Scientist: The target is the exodeoxyribonuclease 7 small subunit: MAKTFEEMMQQLESIVKALDDEQVSLEKSIELYEQGVKLSQACQVKLTEAEEKITKLNSTEETTNE

The starting minibinder is: MSEEAARRLRKKRIIRAFLLLMFEALEEMARVLEEPGYSPEEKKRILGRKIKKIKRAMEGGGELREEVLREIEREEREHPLPLEEEARRRR

Structure prediction before any mutation:
Amino acid sequence: MAKTFEEMMQQLESIVKALDDEQVSLEKSIELYEQGVKLSQACQVKLTEAEEKITKLNSTEETTNE
Amino acid sequence: MSEEAARRLRKKRIIRAFLLLMFEALEEMARVLEEPGYSPEEKKRILGRKIKKIKRAMEGGGELREEVLREIEREEREHPLPLEEEARRRR
């Protein structure tokens, strides 16, 4: 049950949609915020890892950026 | 709506706006990463700057959240609720 980037982005989107419901209490909204921040951090890590892998795969032909 | 209820609604809207900005920034970064037109070096540079900004916002909590607060205040100023505006003018 590994979380993929896509799954985490879908969960983050769902949290944003849940927060659009004015029936949700402020206390629940704070809980959803904390969950959203954790998901955002995890997504950010995934994107950083993906960027590093792409850079590394090009390293055999890597040209230094001019 | 009571003044307390309005304040709680505003805080909920701030929270939503902050997370929405995070979601859109992350989605844009994913698009850049998948875009074949960017060189690997361009992808690294663009993503690196955006990732740093997001990390600082999450750790510091201040700058991006304050921009969201200012945006909410500007929206309310430009598109005030008609009843509240009339009540203010009648005073």

Where do they meet?

Colleague: Binder helix 1 lays I15, L19, F23 and L26 along a largely hydrophobic surface that includes target M9, L12, I30 and Y33. Its arginines pair with target D20, E22 and E27, while helix 2 runs past target Q44 and E51. Every structure and outcome here is a computed prediction, not a laboratory measurement.

Scientist: Call the best design so far the parent. What is the net effect of I15V?

Colleague: A predicted loss in binding. Binder I15, in helix 1, nestles among target L19, S29, I30 and Y33. Valine is one carbon smaller and may underfill that space; the mutant cannot be placed reliably.

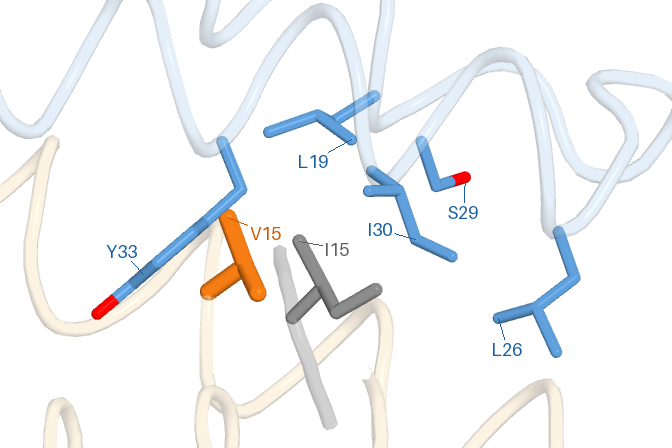
I15V beside target L19, S29, I30 and Y33, with the old side chain gray, the new one orange and target residues blue. Here and below, any dashes link polar atoms that lie close in one sampled model; the discussion ignores those that don't recur across predictions.

Scientist: Would binding suffer with K43P?

Colleague: Yes, it is expected to. Binder K43 only grazes target E51, yet the docking becomes uncertain. Proline lacks a backbone NH and probably disturbs helix 2.

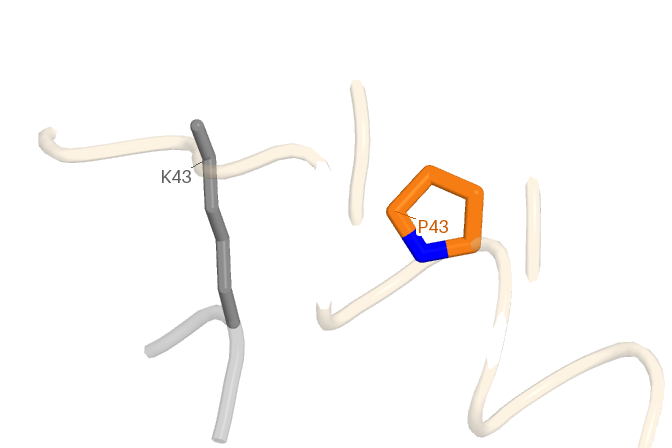
K43P laid onto the parent's pose, with no target residue close enough to draw.

Scientist: Can L26V out-bind the parent?

Colleague: No, it is predicted to fall short. Binder L26 reaches from helix 1 to target M9, S40, C43 and Q44. Shorter, branched valine may not span that gap, and no dependable arrangement emerges.

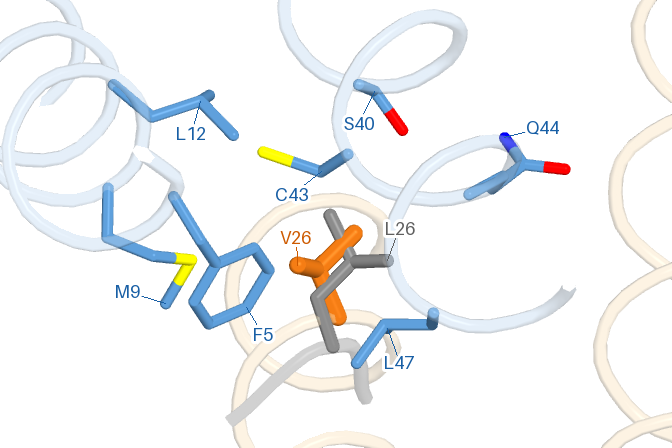
L26V among target M9, S40, C43 and Q44.

Scientist: What is the net effect of R13W with L26F?

Colleague: A computed loss, with the binder's placement in doubt. Tryptophan cannot keep binder R13's salt bridge to target E22, and phenylalanine may crowd the space by target M9 and C43. Either could be responsible.

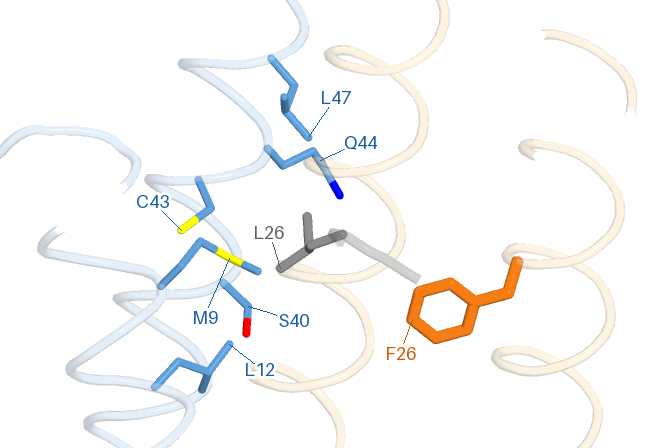
L26F laid onto the parent's pose near target M9, S40 and C43.

Scientist: Would L33A hurt binding?

Colleague: Yes, in the prediction. Binder L33, late in helix 1, rests against target A50. The mutant has no convincing fit, perhaps because alanine offers too little hydrophobic surface.

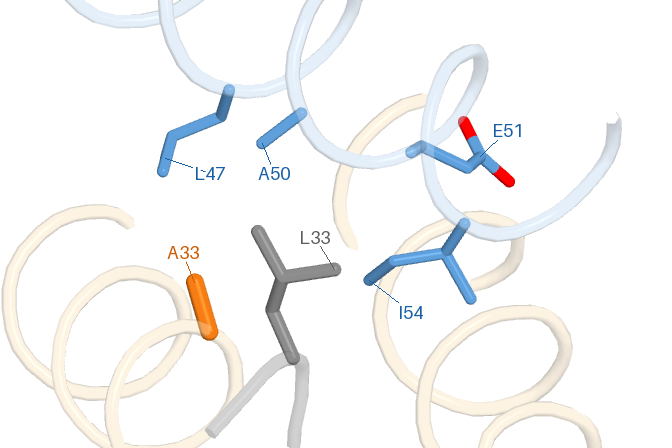
L33A near target L47, A50 and E51.

Scientist: Can I54V with K55H beat the parent?

Colleague: No, its modelled binding is weaker. Both original helix 2 residues lean on target Q44. Shorter replacements may loosen that packing, but the complex is too uncertain to tell.

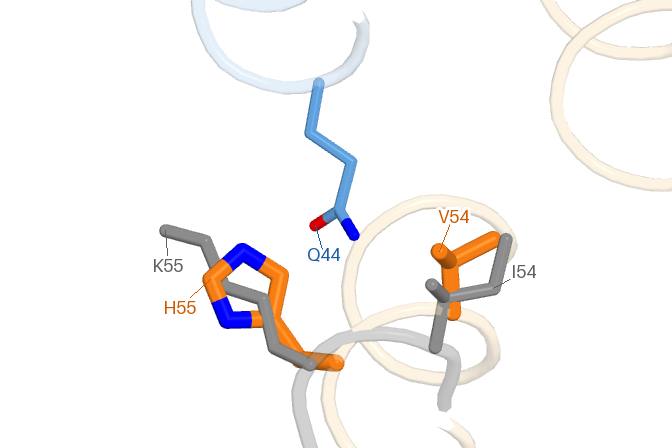
K55H and I54V beside target Q44.

Scientist: What do R13Q and L19S do on balance?

Colleague: They lower predicted binding and leave the interface unresolved. Glutamine removes the charge that pairs with target E22, while serine replaces a leucine lying against target Y33 and G36. Either loss could matter.

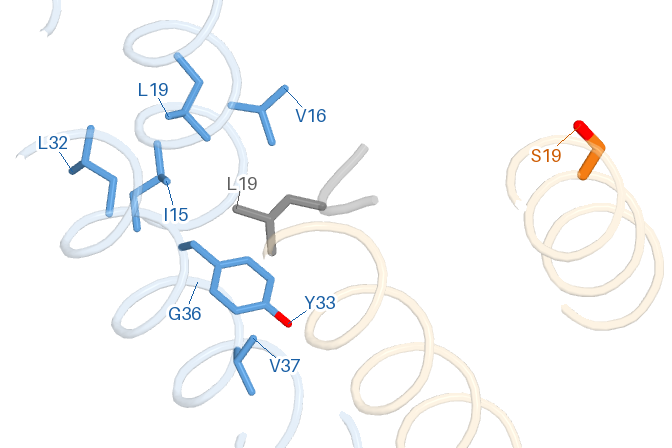
L19S laid onto the parent's pose near target Y33 and G36.

Scientist: Would binding suffer with R16K, L33V, E41G and K55W?

Colleague: Yes, it is predicted to, and no trustworthy pose remains. In the parent, R16 pairs with target D20, L33 touches target A50 and K55 touches target Q44. Binder E41 has no regular partner, though glycine might weaken helix 2. No single change can be blamed.

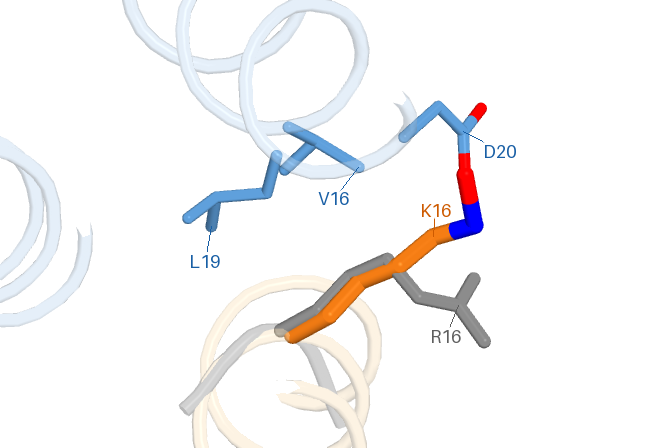
R16K near target V16, L19 and D20.

Scientist: Can R16Q alone out-bind the parent?

Colleague: No, it falls short in the prediction, with no settled placement. Binder R16 lies against target L19 and forms a salt bridge with target D20. Neutral glutamine cannot make that bridge, which plausibly explains the loss.

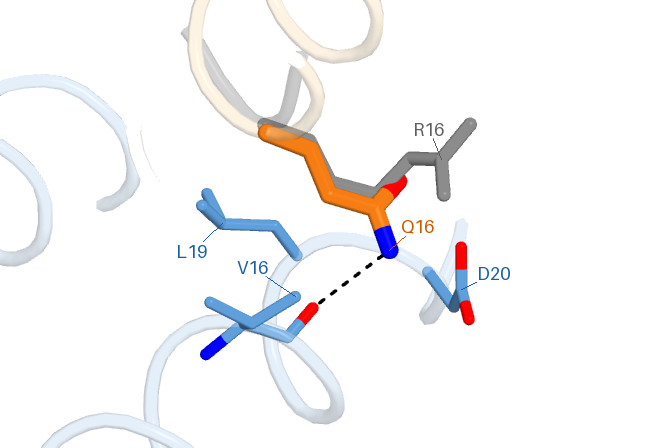
R16Q near target V16, L19 and D20.

Scientist: What is the net effect of F18N?

Colleague: A large predicted gain, so this mutant becomes the parent. Binder F18, in helix 1, touches target Y33, whereas asparagine makes no consistent contact. Elsewhere, binder R65 gains a salt bridge to target E34 and binder V68 meets target I30, although contacts with target E22 and A50 drop away. Removing the bulky ring may let helix 2 settle against the target.

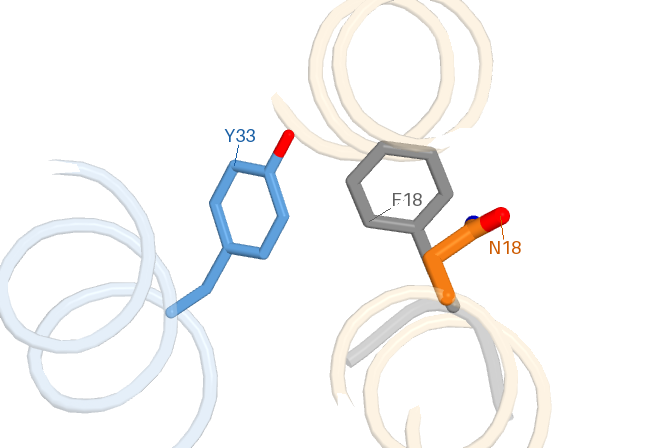
F18N beside target Y33.

Scientist: Would binding suffer with L19M and I54T?

Colleague: Yes, as modelled. Methionine keeps contact with target Y33 and G36, and threonine adds a hydrogen bond to target Q44. However, binder I15, L20 and M22 lose their packing against target I30, V16 and S40, respectively, which may outweigh the gains.

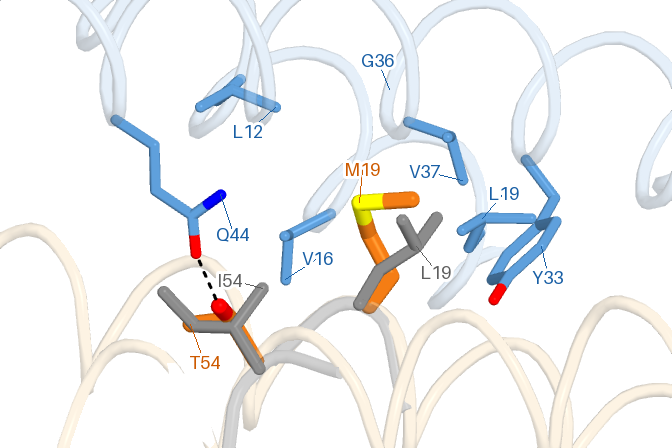
L19M and I54T with target Y33, G36 and Q44.

Scientist: Can K11Q with E76R out-bind the parent?

Colleague: Yes, it is predicted to, and both changes carry forward. Binder position 11 touches target L26 either way. In helix 2, an unengaged glutamate becomes an arginine that pairs with target E27, while binder R8 gives up that salt bridge. The charge reversal seems to suit this acidic spot, though it is not tested alone.

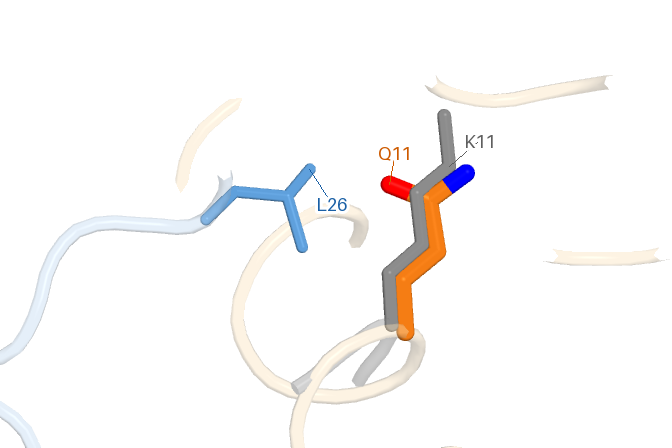
K11Q beside target L26.

Scientist: What is the net result of I15V, L33F, G61M and I72V?

Colleague: A large computed loss. Binder position 15 trades target I30 for S29, and position 33 trades target L47 for A50 and I54. Binder M61 settles on target Y33, and binder V72 still touches target E27. Packing elsewhere against target L26, S40 and Q44 is lost, so the new contacts may cost overall fit.

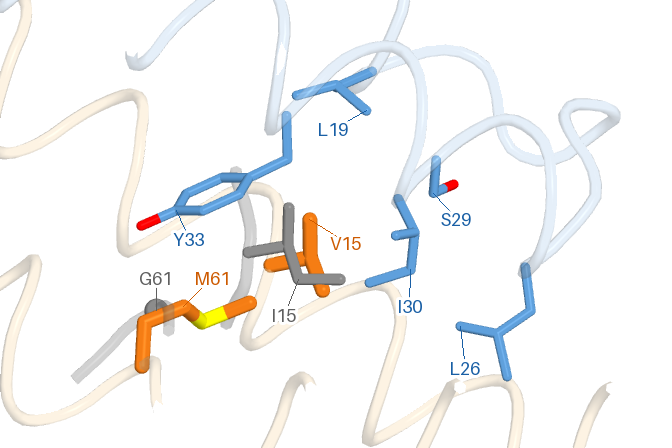
I15V and G61M near target S29, I30 and Y33.

Scientist: Would K12E, R16W, L20E and L26F harm binding?

Colleague: Yes, severely in the prediction, leaving no credible docking. Binder K12 donates hydrogen bonds to the backbone of target E22 and V24, which a glutamate side chain cannot replace. Tryptophan forfeits the salt bridge to target D20, L20E puts a charge against target V16, and phenylalanine may again be too bulky. Any could contribute.

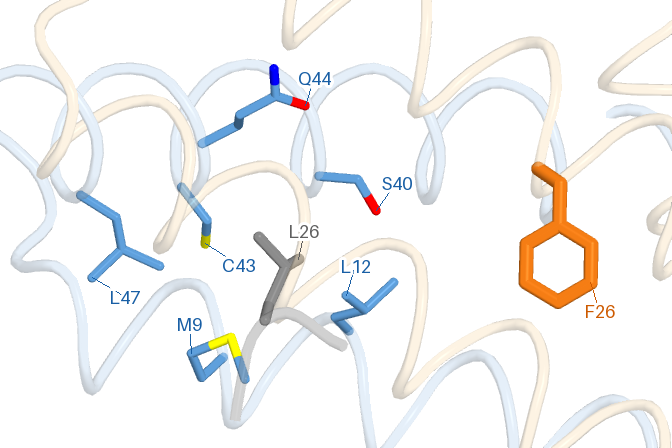
L26F laid onto the parent's pose near target M9, C43 and L47.

Scientist: Can I15L, G62E, E63I and V68I together beat the parent?

Colleague: Yes, predicted binding improves, and all four are kept. Binder L15 retains target Y33 but lets go of I30, and position 62 loses its backbone hydrogen bond to that tyrosine. Binder position 63 stays unengaged, while I68 keeps valine's contacts with target L26 and I30. Binder L19 gains target V37, but the contacts do not clearly explain the improvement.

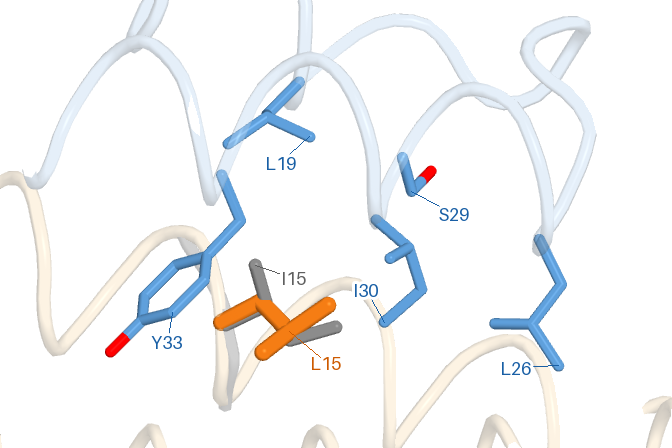
I15L near target S29, I30 and Y33.

Scientist: What is the net effect of L20W, F23K, M29F and L69Y?

Colleague: A large loss in expected binding. Binder W20 keeps target V16, F29 adds target E51 to L47, and Y69 packs more fully against target I30. But lysine at position 23 loses target M9, and helix 2 sheds contacts with target Y33, Q44 and E51. Replacing a ring on a hydrophobic patch with a charge is one plausible cause.

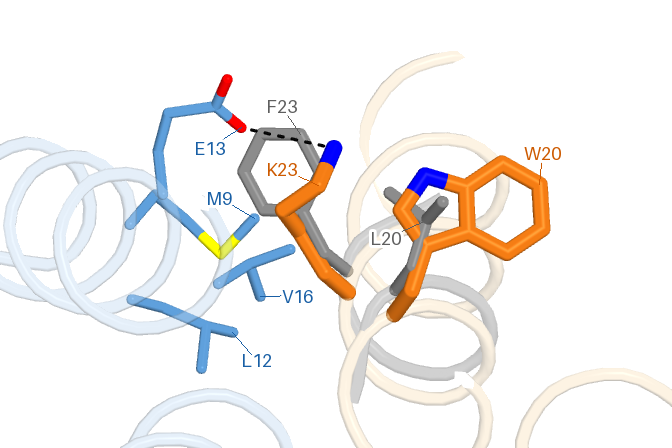
F23K and L20W near target M9, L12, E13 and V16.

Scientist: Would binding suffer with L15M, F23E, K44Q and R90V?

Colleague: Yes, it is predicted to. Binder M15 adds target S29 and I30, position 44 still touches target E51, and loop position 90 remains unengaged. Binder E23 loses target M9 and sits near target E13, so lost packing and charge repulsion are likely contributors.

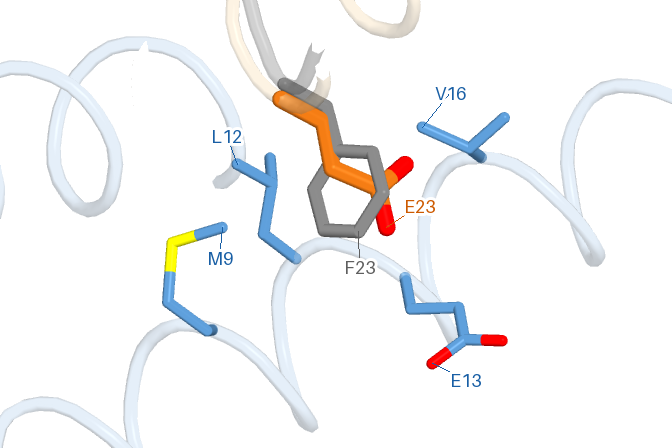
F23E near target M9, L12 and E13.

Scientist: Can G48E out-bind the parent?

Colleague: No, the prediction is about a tie, so the parent stays. Neither residue at this helix 2 position engages the target consistently, which probably explains the tolerance.

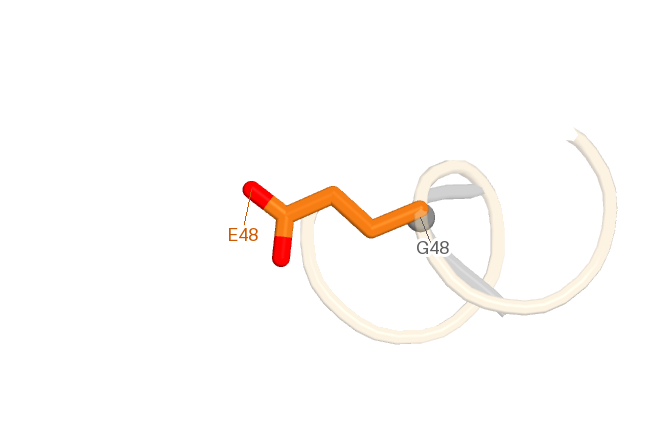
G48E, with no target residue close enough to draw.

Scientist: Which design is best overall?

Colleague: The one carrying K11Q, I15L, F18N, G62E, E63I, V68I and E76R. Its interface is confidently modelled, and its predicted binding is far better than the starting design's: MSEEAARRLRQKRILRANLLLMFEALEEMARVLEEPGYSPEEKKRILGRKIKKIKRAMEGGEILREEILREIERERREHPLPLEEEARRRR

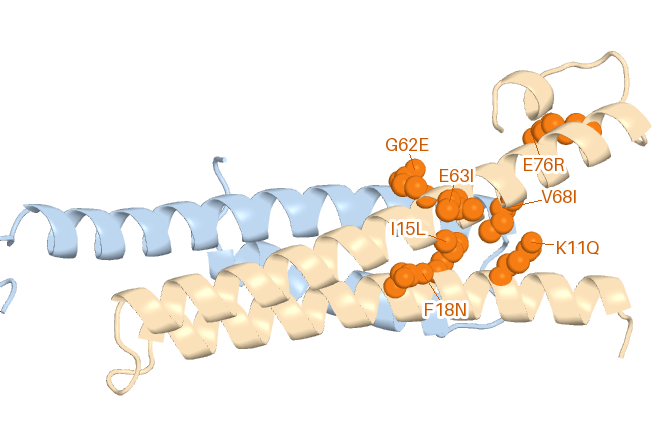
The final complex, with the target pale blue, the binder pale orange and changed side chains as orange spheres.

Scientist: What does this target want from a binder?

Colleague: The predictions favor a hydrophobic face on helix 1: leucines at 15 and 19 against target Y33, leucine at 20 against target V16, phenylalanine at 23 over target M9 and L12, and leucines at 26 and 33 by target C43 and L47. At binder position 18, small, polar asparagine is much preferred to phenylalanine, apparently helping helix 2 bring a branched hydrophobic residue at 68 onto target I30.

Around that core, they favor positive side chains: binder K12 for the target's loop backbone, and R16, R65 and R76 for target D20, E34 and E27, respectively. They argue against valine at binder 15 or 26, alanine at 33, proline at 43 and removing the charge at 16. Charge at binder 23 also looks unfavorable, though that evidence comes only from combined changes.